# An antibody Fv against a DUF1330 domain

A single tryptophan, the only one in the target, lies on a β-strand at a site where strands, helices and charged loops meet. The target is a DUF1330 domain-containing protein from the Bacteroidota/Chlorobiota group, and the binder is an antibody Fv. All structures and binding effects described here were computed, and none was measured.

Target: MIYWTQLIYVREGQEEVFHQFEDVVIPLIETYNGRLLFRIRPTEDSYIGQPIEKPYEVHLVEFDTEQDFIAFSHDESRKQFLPLKEQSVETSILIQGVRL

Starting Fv: VH: QVQLQQSGGGSVKPGGSLKLSCSASGFNVLTNRMSWVRQTPEKRLEWVASMDELDSEFYPDTVKGRFTISRDTVKNIVYLQMSSLRSEDTAMYYCVRRLFYLDYWGQGTTVTVSS VL: DVLLTQTPLSLPVSLGEQASISCRSSQSLLLGGSTAYLEWYLQKPGQSPKLLIYKASKRASGVPDRFSGSGSGTDFTLKISRVEAEDLGIYYCFQDLYLPYTFGGGTKLEIK

Predicted starting complex, target first:
Amino acid sequence: MIYWTQLIYVREGQEEVFHQFEDVVIPLIETYNGRLLFRIRPTEDSYIGQPIEKPYEVHLVEFDTEQDFIAFSHDESRKQFLPLKEQSVETSILIQGVRL
Amino acid sequence: QVQLQQSGGGSVKPGGSLKLSCSASGFNVLTNRMSWVRQTPEKRLEWVASMDELDSEFYPDTVKGRFTISRDTVKNIVYLQMSSLRSEDTAMYYCVRRLFYLDYWGQGTTVTVSS
Amino acid sequence: DVLLTQTPLSLPVSLGEQASISCRSSQSLLLGGSTAYLEWYLQKPGQSPKLLIYKASKRASGVPDRFSGSGSGTDFTLKISRVEAEDLGIYYCFQDLYLPYTFGGGTKLEIK
């Protein structure tokens, strides 16, 4: 099992475009032996920490193998929707982990 | 500490090929957006390639089909494979990380394309 | 493509003077909000570029407060309230809101 934590930063005013991208891409995760375990939009009141800025969304994703994640990242239908990601996503922080 | 150490530049004739390397330390190239930016002899900066944290590749039309960004996640290296090189590709090439902005730049690698 | 036009191309100054550099975008760098996605970089002689300002007006960590950015939409200004010798070099504006990502043509800040 490989775990991915993604902190996603969305450009101001592009939240709906980002949701359109997610609507296409999130369902693809399970076709590559992956599972979206956790998805949250932190509110201002829920964000306690510094020094990094509050992400728009946080995802925890599980894949059976690293090769499954790589295959997901290279999916041709996901690539068709990359203009939505590029328009809406300012940046993201992606952290790989394993369950001990 | 984040560092980007570049290598692989040189002189080549038009139509030739070169592969630039960018060795990263202090962070993982697999999970970061990496870019190549070149500076012409006239001191203009041009973006020429990016690879996002999910292996998506982006290029301007000026280099699309001739340049390929790639990475070796075991060695923590980003590459720029350049082919069908032209005199206008003569520049200093920088490897750059983007987190919230272009926050770490390599030292630059010179590529000269001339007869 | 988004064209970033910088003026002036060369800006000779005396130390301690104010300097002002303009960047005009061919398209708005606002995306339905109030944040403009425009960055300023300084390249000192013999060095790689370094960030000064992001999101039009926010100073990067360690950047002196004599640097300020302003503007919205298509017209942006970088000001240096009192130029010091370490401020000399080439200033670039940059956008990565629209592909292809583009830099301004640069403004060389140099001693009179």
């Amino acid at each position: 099992m490989i775990y991915w934590t993604q902190l996603i930063y969305v450009r101001e005013g592009q939240e709906e475009v980002f949701h359109q991208f997610e609507d296409v891409v999130i369902p693809l995760i399970e076709t590559y032996n992956g599972r979206l375990l956790f998805r949250i939009r932190p509110t201002e009141d829920s964000y306690i920490g510094q020094p990094i800025e509050k992400p728009y969304e946080v995802h925890l994703v599980e894949f059976d193998t690293e090769q499954d994640f790589i295959a997901f990242s290279h999916d041709e239908s996901r690539k068709q929707f990359l203009p939505l990601k590029e328009q809406s996503v300012e940046t993201s922080i992606l952290i790989q982990g394993v369950r001990l | 500490q984040v560092q980007l150490q570049q290598s692989g530049g040189g002189s080549v004739k038009p139509g030739g090929s070169l592969k630039l390397s960018c060795s990263a330390s202090g962070f993982n190239v697999l999970t970061n957006r990496m870019s190549w930016v070149r500076q012409t002899p006239e001191k203009r900066l041009e973006w020429v390639a990016s690879m996002d944290e999910l292996d998506s590749e982006f290029y301007p039309d000026t280099v699309k089909g001739r340049f390929t960004i790639s990475r070796d996640t075991v060695k923590n290296i980003v590459y720029l494979q350049m082919s069908s090189l032209r005199s206008e590709d003569t520049a200093m090439y920088y490897c750059v990380r983007r987190l919230f902005y272009l926050d770490y730049w390599g030292q630059g690698t010179t590529v000269t394309v001339s007869s | 493509d988004v064209l970033l036009t910088q003026t002036p191309l060369s800006l000779p100054v005396s130390l301690g003077e104010q300097a002002s550099i303009s960047c005009r975008s061919s398209q708005s760098l606002l995306l339905g909000g109030s944040t403009a996605y425009l960055e300023w970089y300084l390249q000192k002689p013999g060095q790689s570029p370094k960030l000064l300002i992001y999101k039009a007006s926010k100073r990067a960590s360690g950047v002196p407060d004599r640097f300020s950015g302003s503007g919205s939409g298509t017209d942006f200004t970088l000001k240096i309230s009192r130029v010091e010798a370490e401020d000399l070099g080439i200033y670039y504006c940059f956008q990565d809101l629209y592909l292809p990502y583009t830099f301004g043509g640069g403004t060389k800040l140099e001693i009179k």

Numbering is sequential along each chain. Binder residues are marked VH or VL, and unmarked residues belong to the target. Each variant was compared with its parent, the best design up to that point.

## 1. VH F100→W

VH F100, in CDR-H3, rested against the strand residues Y9 and T91. Tryptophan left predicted binding about the same, and the parent was kept. The larger ring also reached E53 and E90, while VL L97 lost a backbone hydrogen bond to R11. The position apparently accommodated either aromatic ring.

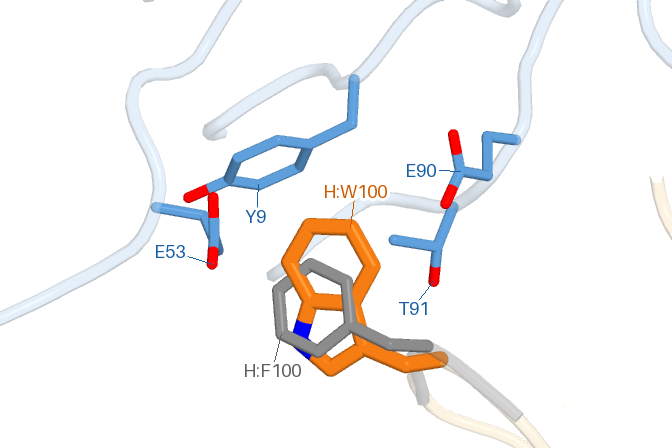
VH F100→W beside Y9, E53, E90 and T91, with the old side chain gray, the new one orange and target residues blue. Each close-up shows one of several predicted models, with close polar atoms joined by dashes; the description keeps to bonds found in a majority of the models.

## 2. VH F58→V + VL G33→N + VL D96→E

VH F58 lay against E86, VL G33 grazed E12 and G13, and the backbone of VL D96 hydrogen-bonded to R11. Together, the substitutions made little difference to predicted binding and were dropped. Valine made no lasting contact, asparagine formed a backbone hydrogen bond to E12, and glutamate preserved the bond to R11. Gains and losses may have cancelled.

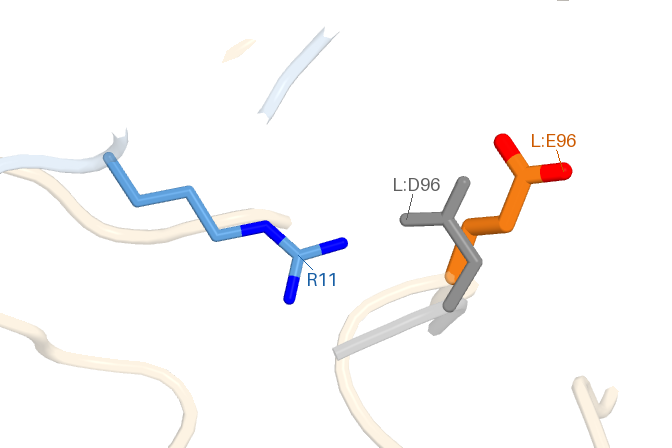
VL D96→E near R11.

## 3. VH F100→L + VL S34→N + VL Y37→F

VH F100 contacted Y9 and T91, and VL S34 only brushed E12. VL Y37 leaned on R11 and hydrogen-bonded to the E12 backbone. This combination was predicted to diminish binding sharply and was discarded. No reliable bound arrangement emerged, so the contacts offered no explanation, and this variant alone could not single out a cause.

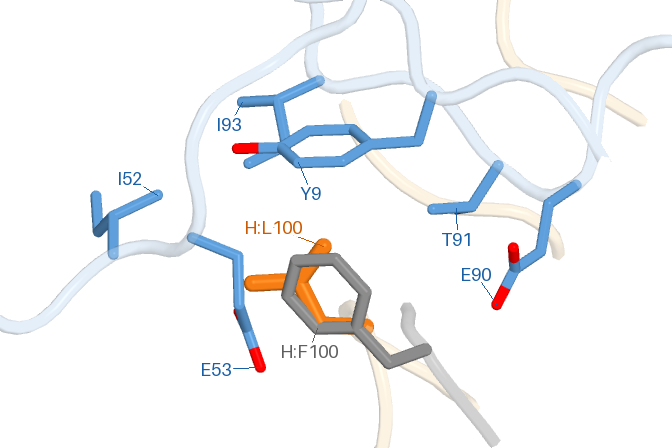
VH F100→L with Y9, E53, E90, T91 and I93.

## 4. VH T31→W

In CDR-H1, VH T31 touched W4 and L94 and hydrogen-bonded to the L94 backbone. Predicted binding was essentially unchanged with tryptophan, so threonine stayed. The ring added contact with F69 but gave up the hydrogen bond, plausibly an even trade on this hydrophobic patch.

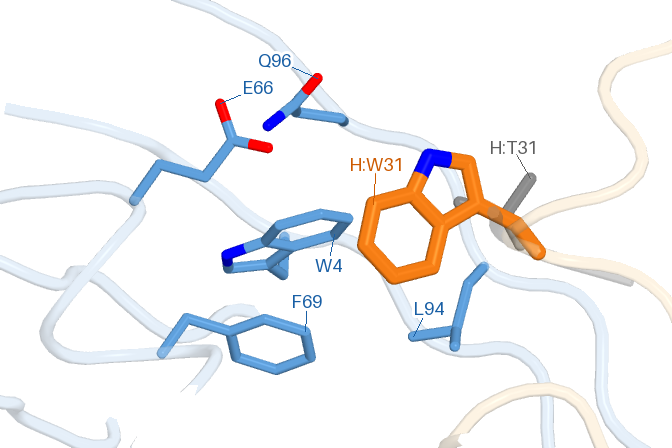
VH T31→W near W4, F69 and L94.

## 5. VL Y37→W

VL Y37, in CDR-L1, joined a ring contact on R11 to a hydrogen bond with the E12 backbone. The substitution was predicted to neither boost nor diminish binding appreciably, and it was not retained. Tryptophan lost that bond but lay against both R11 and E90, and VL S34 gained a bond to E12. These additions may have offset the loss, along with several contacts shed by neighbors.

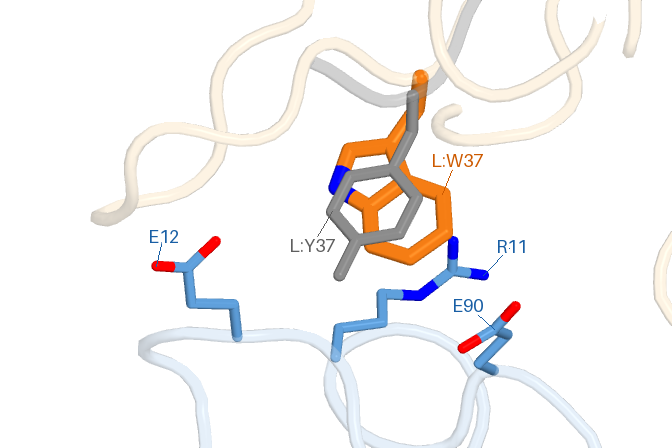
VL Y37→W among R11, E12 and E90.

## 6. VH L30→K

VH L30 contacted only W4. Lysine was predicted to boost binding, and this variant became the parent. It still lay against W4, while adding a salt bridge to E66 and a hydrogen bond to Q96. Lysine probably suited a hydrophobic patch with a polar rim: its methylenes could cover the ring while its amine reached partners unavailable to leucine.

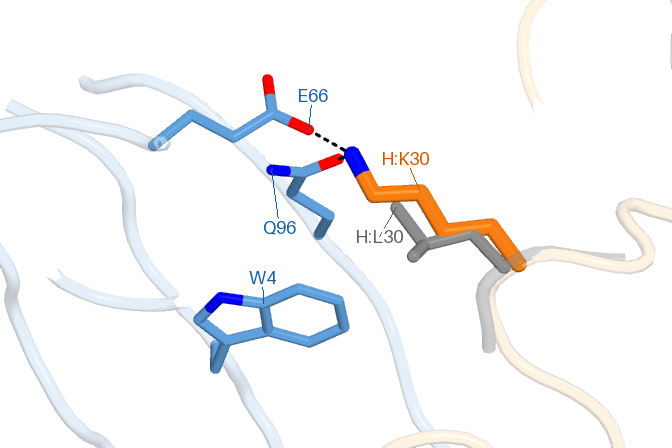
VH L30→K with W4, E66 and Q96.

## 7. VH L99→Y

The backbone of VH L99, in CDR-H3, hydrogen-bonded to T91. Tyrosine was predicted to diminish binding, so leucine remained. The bond survived and the ring touched I93, but VH R33 exchanged its salt bridge with E86 for a hydrogen bond to the E90 backbone. The added bulk may have disturbed this neighboring charge pair.

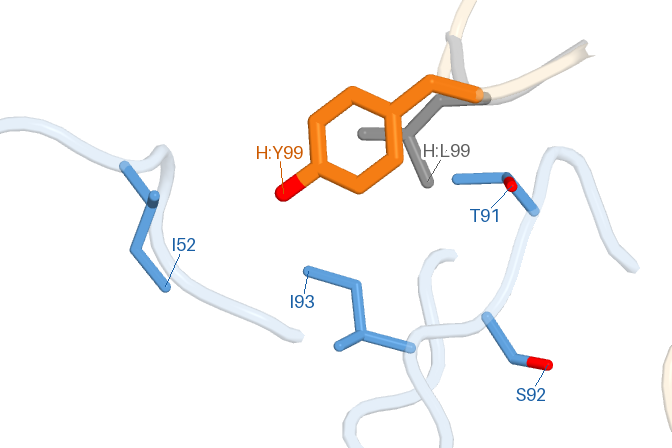
VH L99→Y beside I52, T91, S92 and I93.

## 8. VL Y37→F

In this parent, VL Y37 contacted R11 and E90 and hydrogen-bonded to the E12 backbone. Removing its hydroxyl was predicted to diminish binding greatly, and the variant was rejected. Phenylalanine kept only the R11 contact, and VL T35 no longer nestled against E12.

Tryptophan had also lacked the hydrogen bond, but it reached E90. The position therefore seemed to need a ring with a further hold beyond R11. This substitution may also have contributed to the result of variant 3.

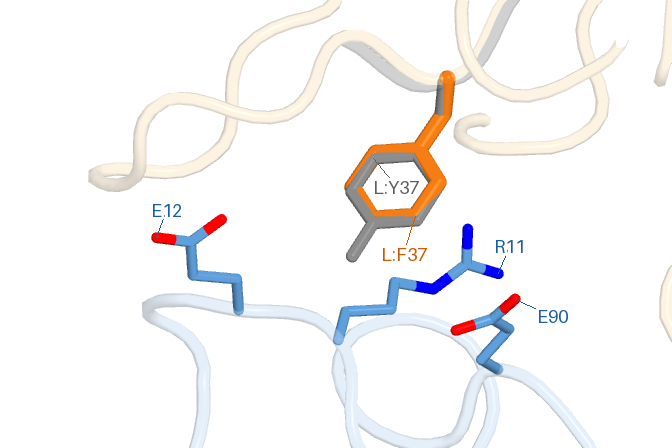
VL Y37→F near R11, E12 and E90.

## 9. VL S34→T

VL S34 now hydrogen-bonded to E12 through both backbone and side chain. With threonine, predicted binding held steady, and serine was kept. Only the backbone bond remained, suggesting that the side-chain bond contributed little, as is common where water competes.

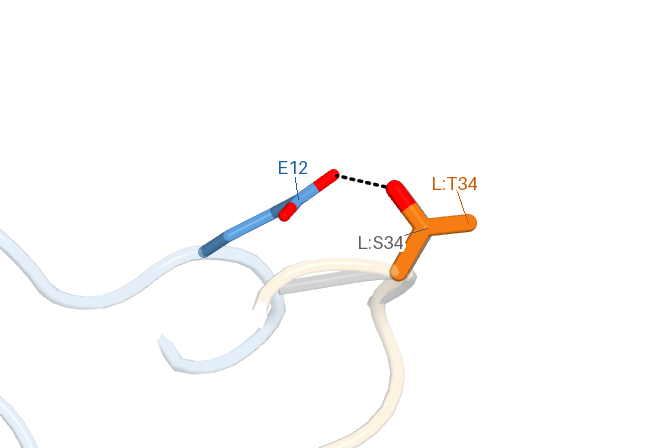
VL S34→T next to E12.

## 10. VL L31→Y

VL L31, in CDR-L1, lay against R11 and Q14, with a backbone hydrogen bond to Q14. The tyrosine variant was set aside because it was predicted to diminish binding. The ring retained Q14 and hydrogen-bonded to Q87 but left R11, and VH E53 lost its salt bridge to K85. The new bond probably could not repay those losses.

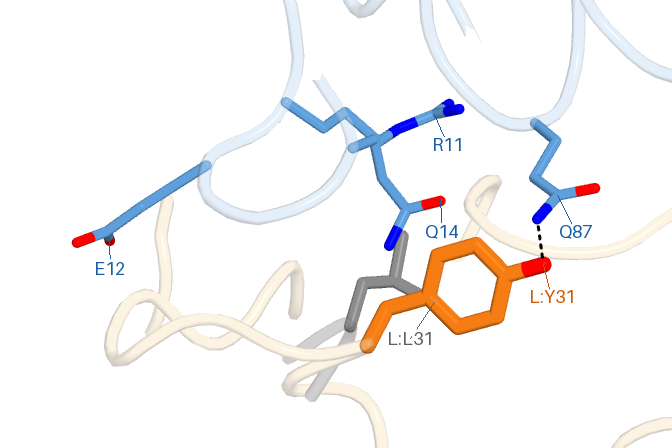
VL L31→Y with R11, E12, Q14 and Q87.

## 11. VH K30→Y + VH E53→L + VL S34→R

VH K30 engaged W4, E66 and Q96, while VL S34 bonded to E12. VH E53 paired with K85, hydrogen-bonded to S92 and touched L94. The three substitutions were predicted to diminish binding severely and were not adopted. Tyrosine contacted only F69, leucine only L94, and arginine kept just the backbone bond to E12. Losing two salt bridges and several hydrogen bonds was a likely cause, although the individual effects could not be separated.

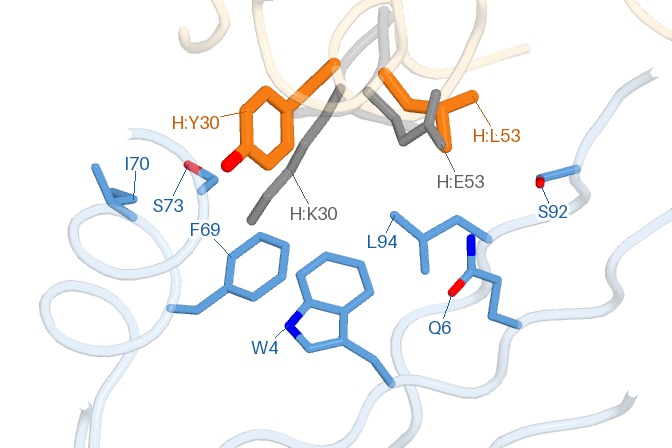
VH K30→Y + VH E53→L near W4, F69, S92 and L94.

## 12. VL L97→V

VL L97, in CDR-L3, rested on R11. The shorter valine was predicted to boost binding and was carried forward. It made only glancing contact with R11, so the contacts did not explain the gain. A β-branched residue may have favored a better loop shape, but that remained conjecture.

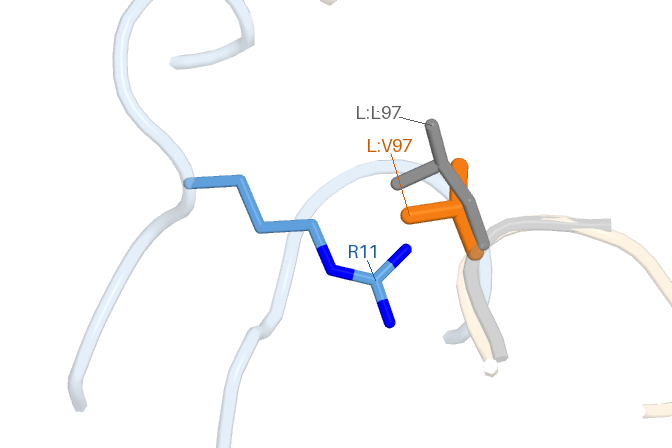
VL L97→V beside R11.

## 13. VH R33→Y + VH D55→G + VH F58→L

VH R33 formed a salt bridge with E86, VH D55 touched and hydrogen-bonded to H74, and VH F58 lay against E86. As a set, the substitutions were predicted to boost binding, and all three entered the parent.

Tyrosine both covered and hydrogen-bonded to E86, glycine largely released H74, and leucine contacted L82 as well as E86. Nearby, VH D52 gained a salt bridge to R78, and VH E53 and VH L54 gained hydrogen bonds to S92 and S73. CDR-H2 may have settled more closely against the helices, but no single substitution could be credited.

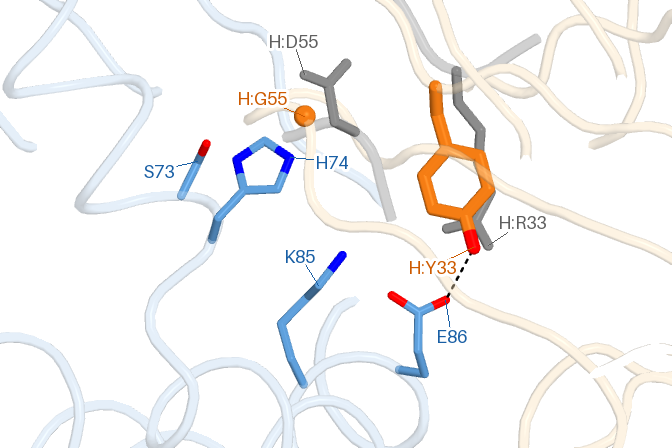
VH R33→Y + VH D55→G with S73, H74, K85 and E86.

## 14. VH Y33→W

VH Y33 held E86 through ring contact and a hydrogen bond. Enlarging it to tryptophan was predicted to diminish binding, so tyrosine stayed. The new ring contacted T91 instead, and the VH D52 salt bridge to R78 disappeared. Arginine and tyrosine had each offered E86 a polar partner, which tryptophan apparently could not position.

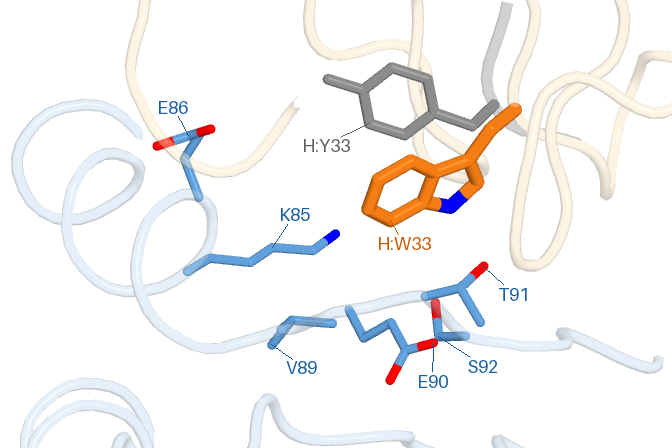
VH Y33→W near E86, V89, E90 and T91.

## 15. VL Y98→H

VL Y98, in CDR-L3, lay against Q87. Histidine was predicted to diminish binding and was not kept. It had no persistent target contact, and VL V97 also lost touch with Q87. The smaller ring probably covered too little of this helical surface.

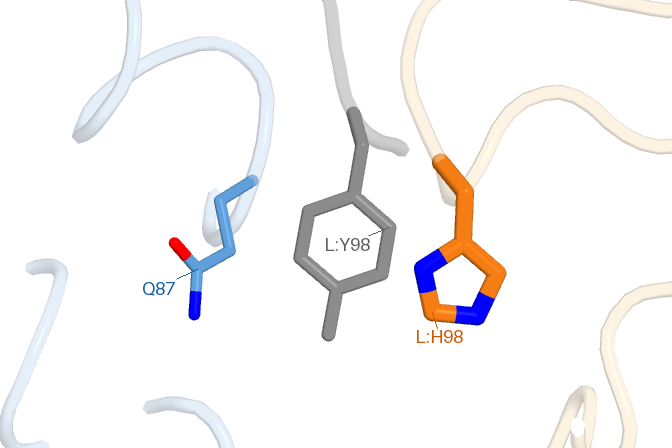
VL Y98→H next to Q87.

## What the predictions favor

Variant 13 was the best design, with a confidently modelled interface and far better predicted binding than the starting Fv. It carried VH L30→K + VH R33→Y + VH D55→G + VH F58→L + VL L97→V.

Final Fv: VH: QVQLQQSGGGSVKPGGSLKLSCSASGFNVKTNYMSWVRQTPEKRLEWVASMDELGSELYPDTVKGRFTISRDTVKNIVYLQMSSLRSEDTAMYYCVRRLFYLDYWGQGTTVTVSS VL: DVLLTQTPLSLPVSLGEQASISCRSSQSLLLGGSTAYLEWYLQKPGQSPKLLIYKASKRASGVPDRFSGSGSGTDFTLKISRVEAEDLGIYYCFQDVYLPYTFGGGTKLEIK

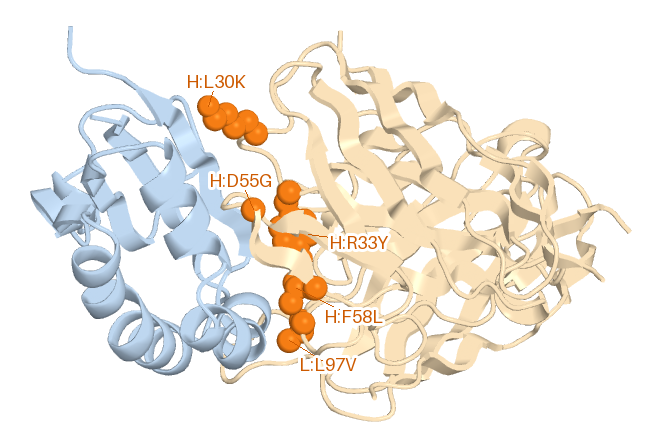
The final complex, with the target pale blue, the binder pale orange and side chains that differ from the start as orange spheres.

On VH, the predictions favored a long, positive side chain at position 30 to reach E66 and Q96, and tyrosine at 33 to engage E86. Acidic VH D52 and VH E53 paired with the basic helix face at R78 and K85, although neither was tested alone. Glycine at VH 55 and leucine at VH 58 were supported only as part of a set. Along the strands, leucine suited VH 99, and either phenylalanine or tryptophan suited VH 100.

On VL, they favored leucine at 31 and tyrosine or tryptophan at 37 to hold the R11–Q14 loop, with valine at 97 and tyrosine at 98 beside Q87.

The choices to avoid were phenylalanine at VL 37, histidine at VL 98, tryptophan at VH 33, tyrosine at VL 31 or VH 99, and removing both charges at VH 30 and VH 53. Extra ring surface alone brought no predicted gain, and this site generally favored side chains that combined close packing with a well-placed polar group.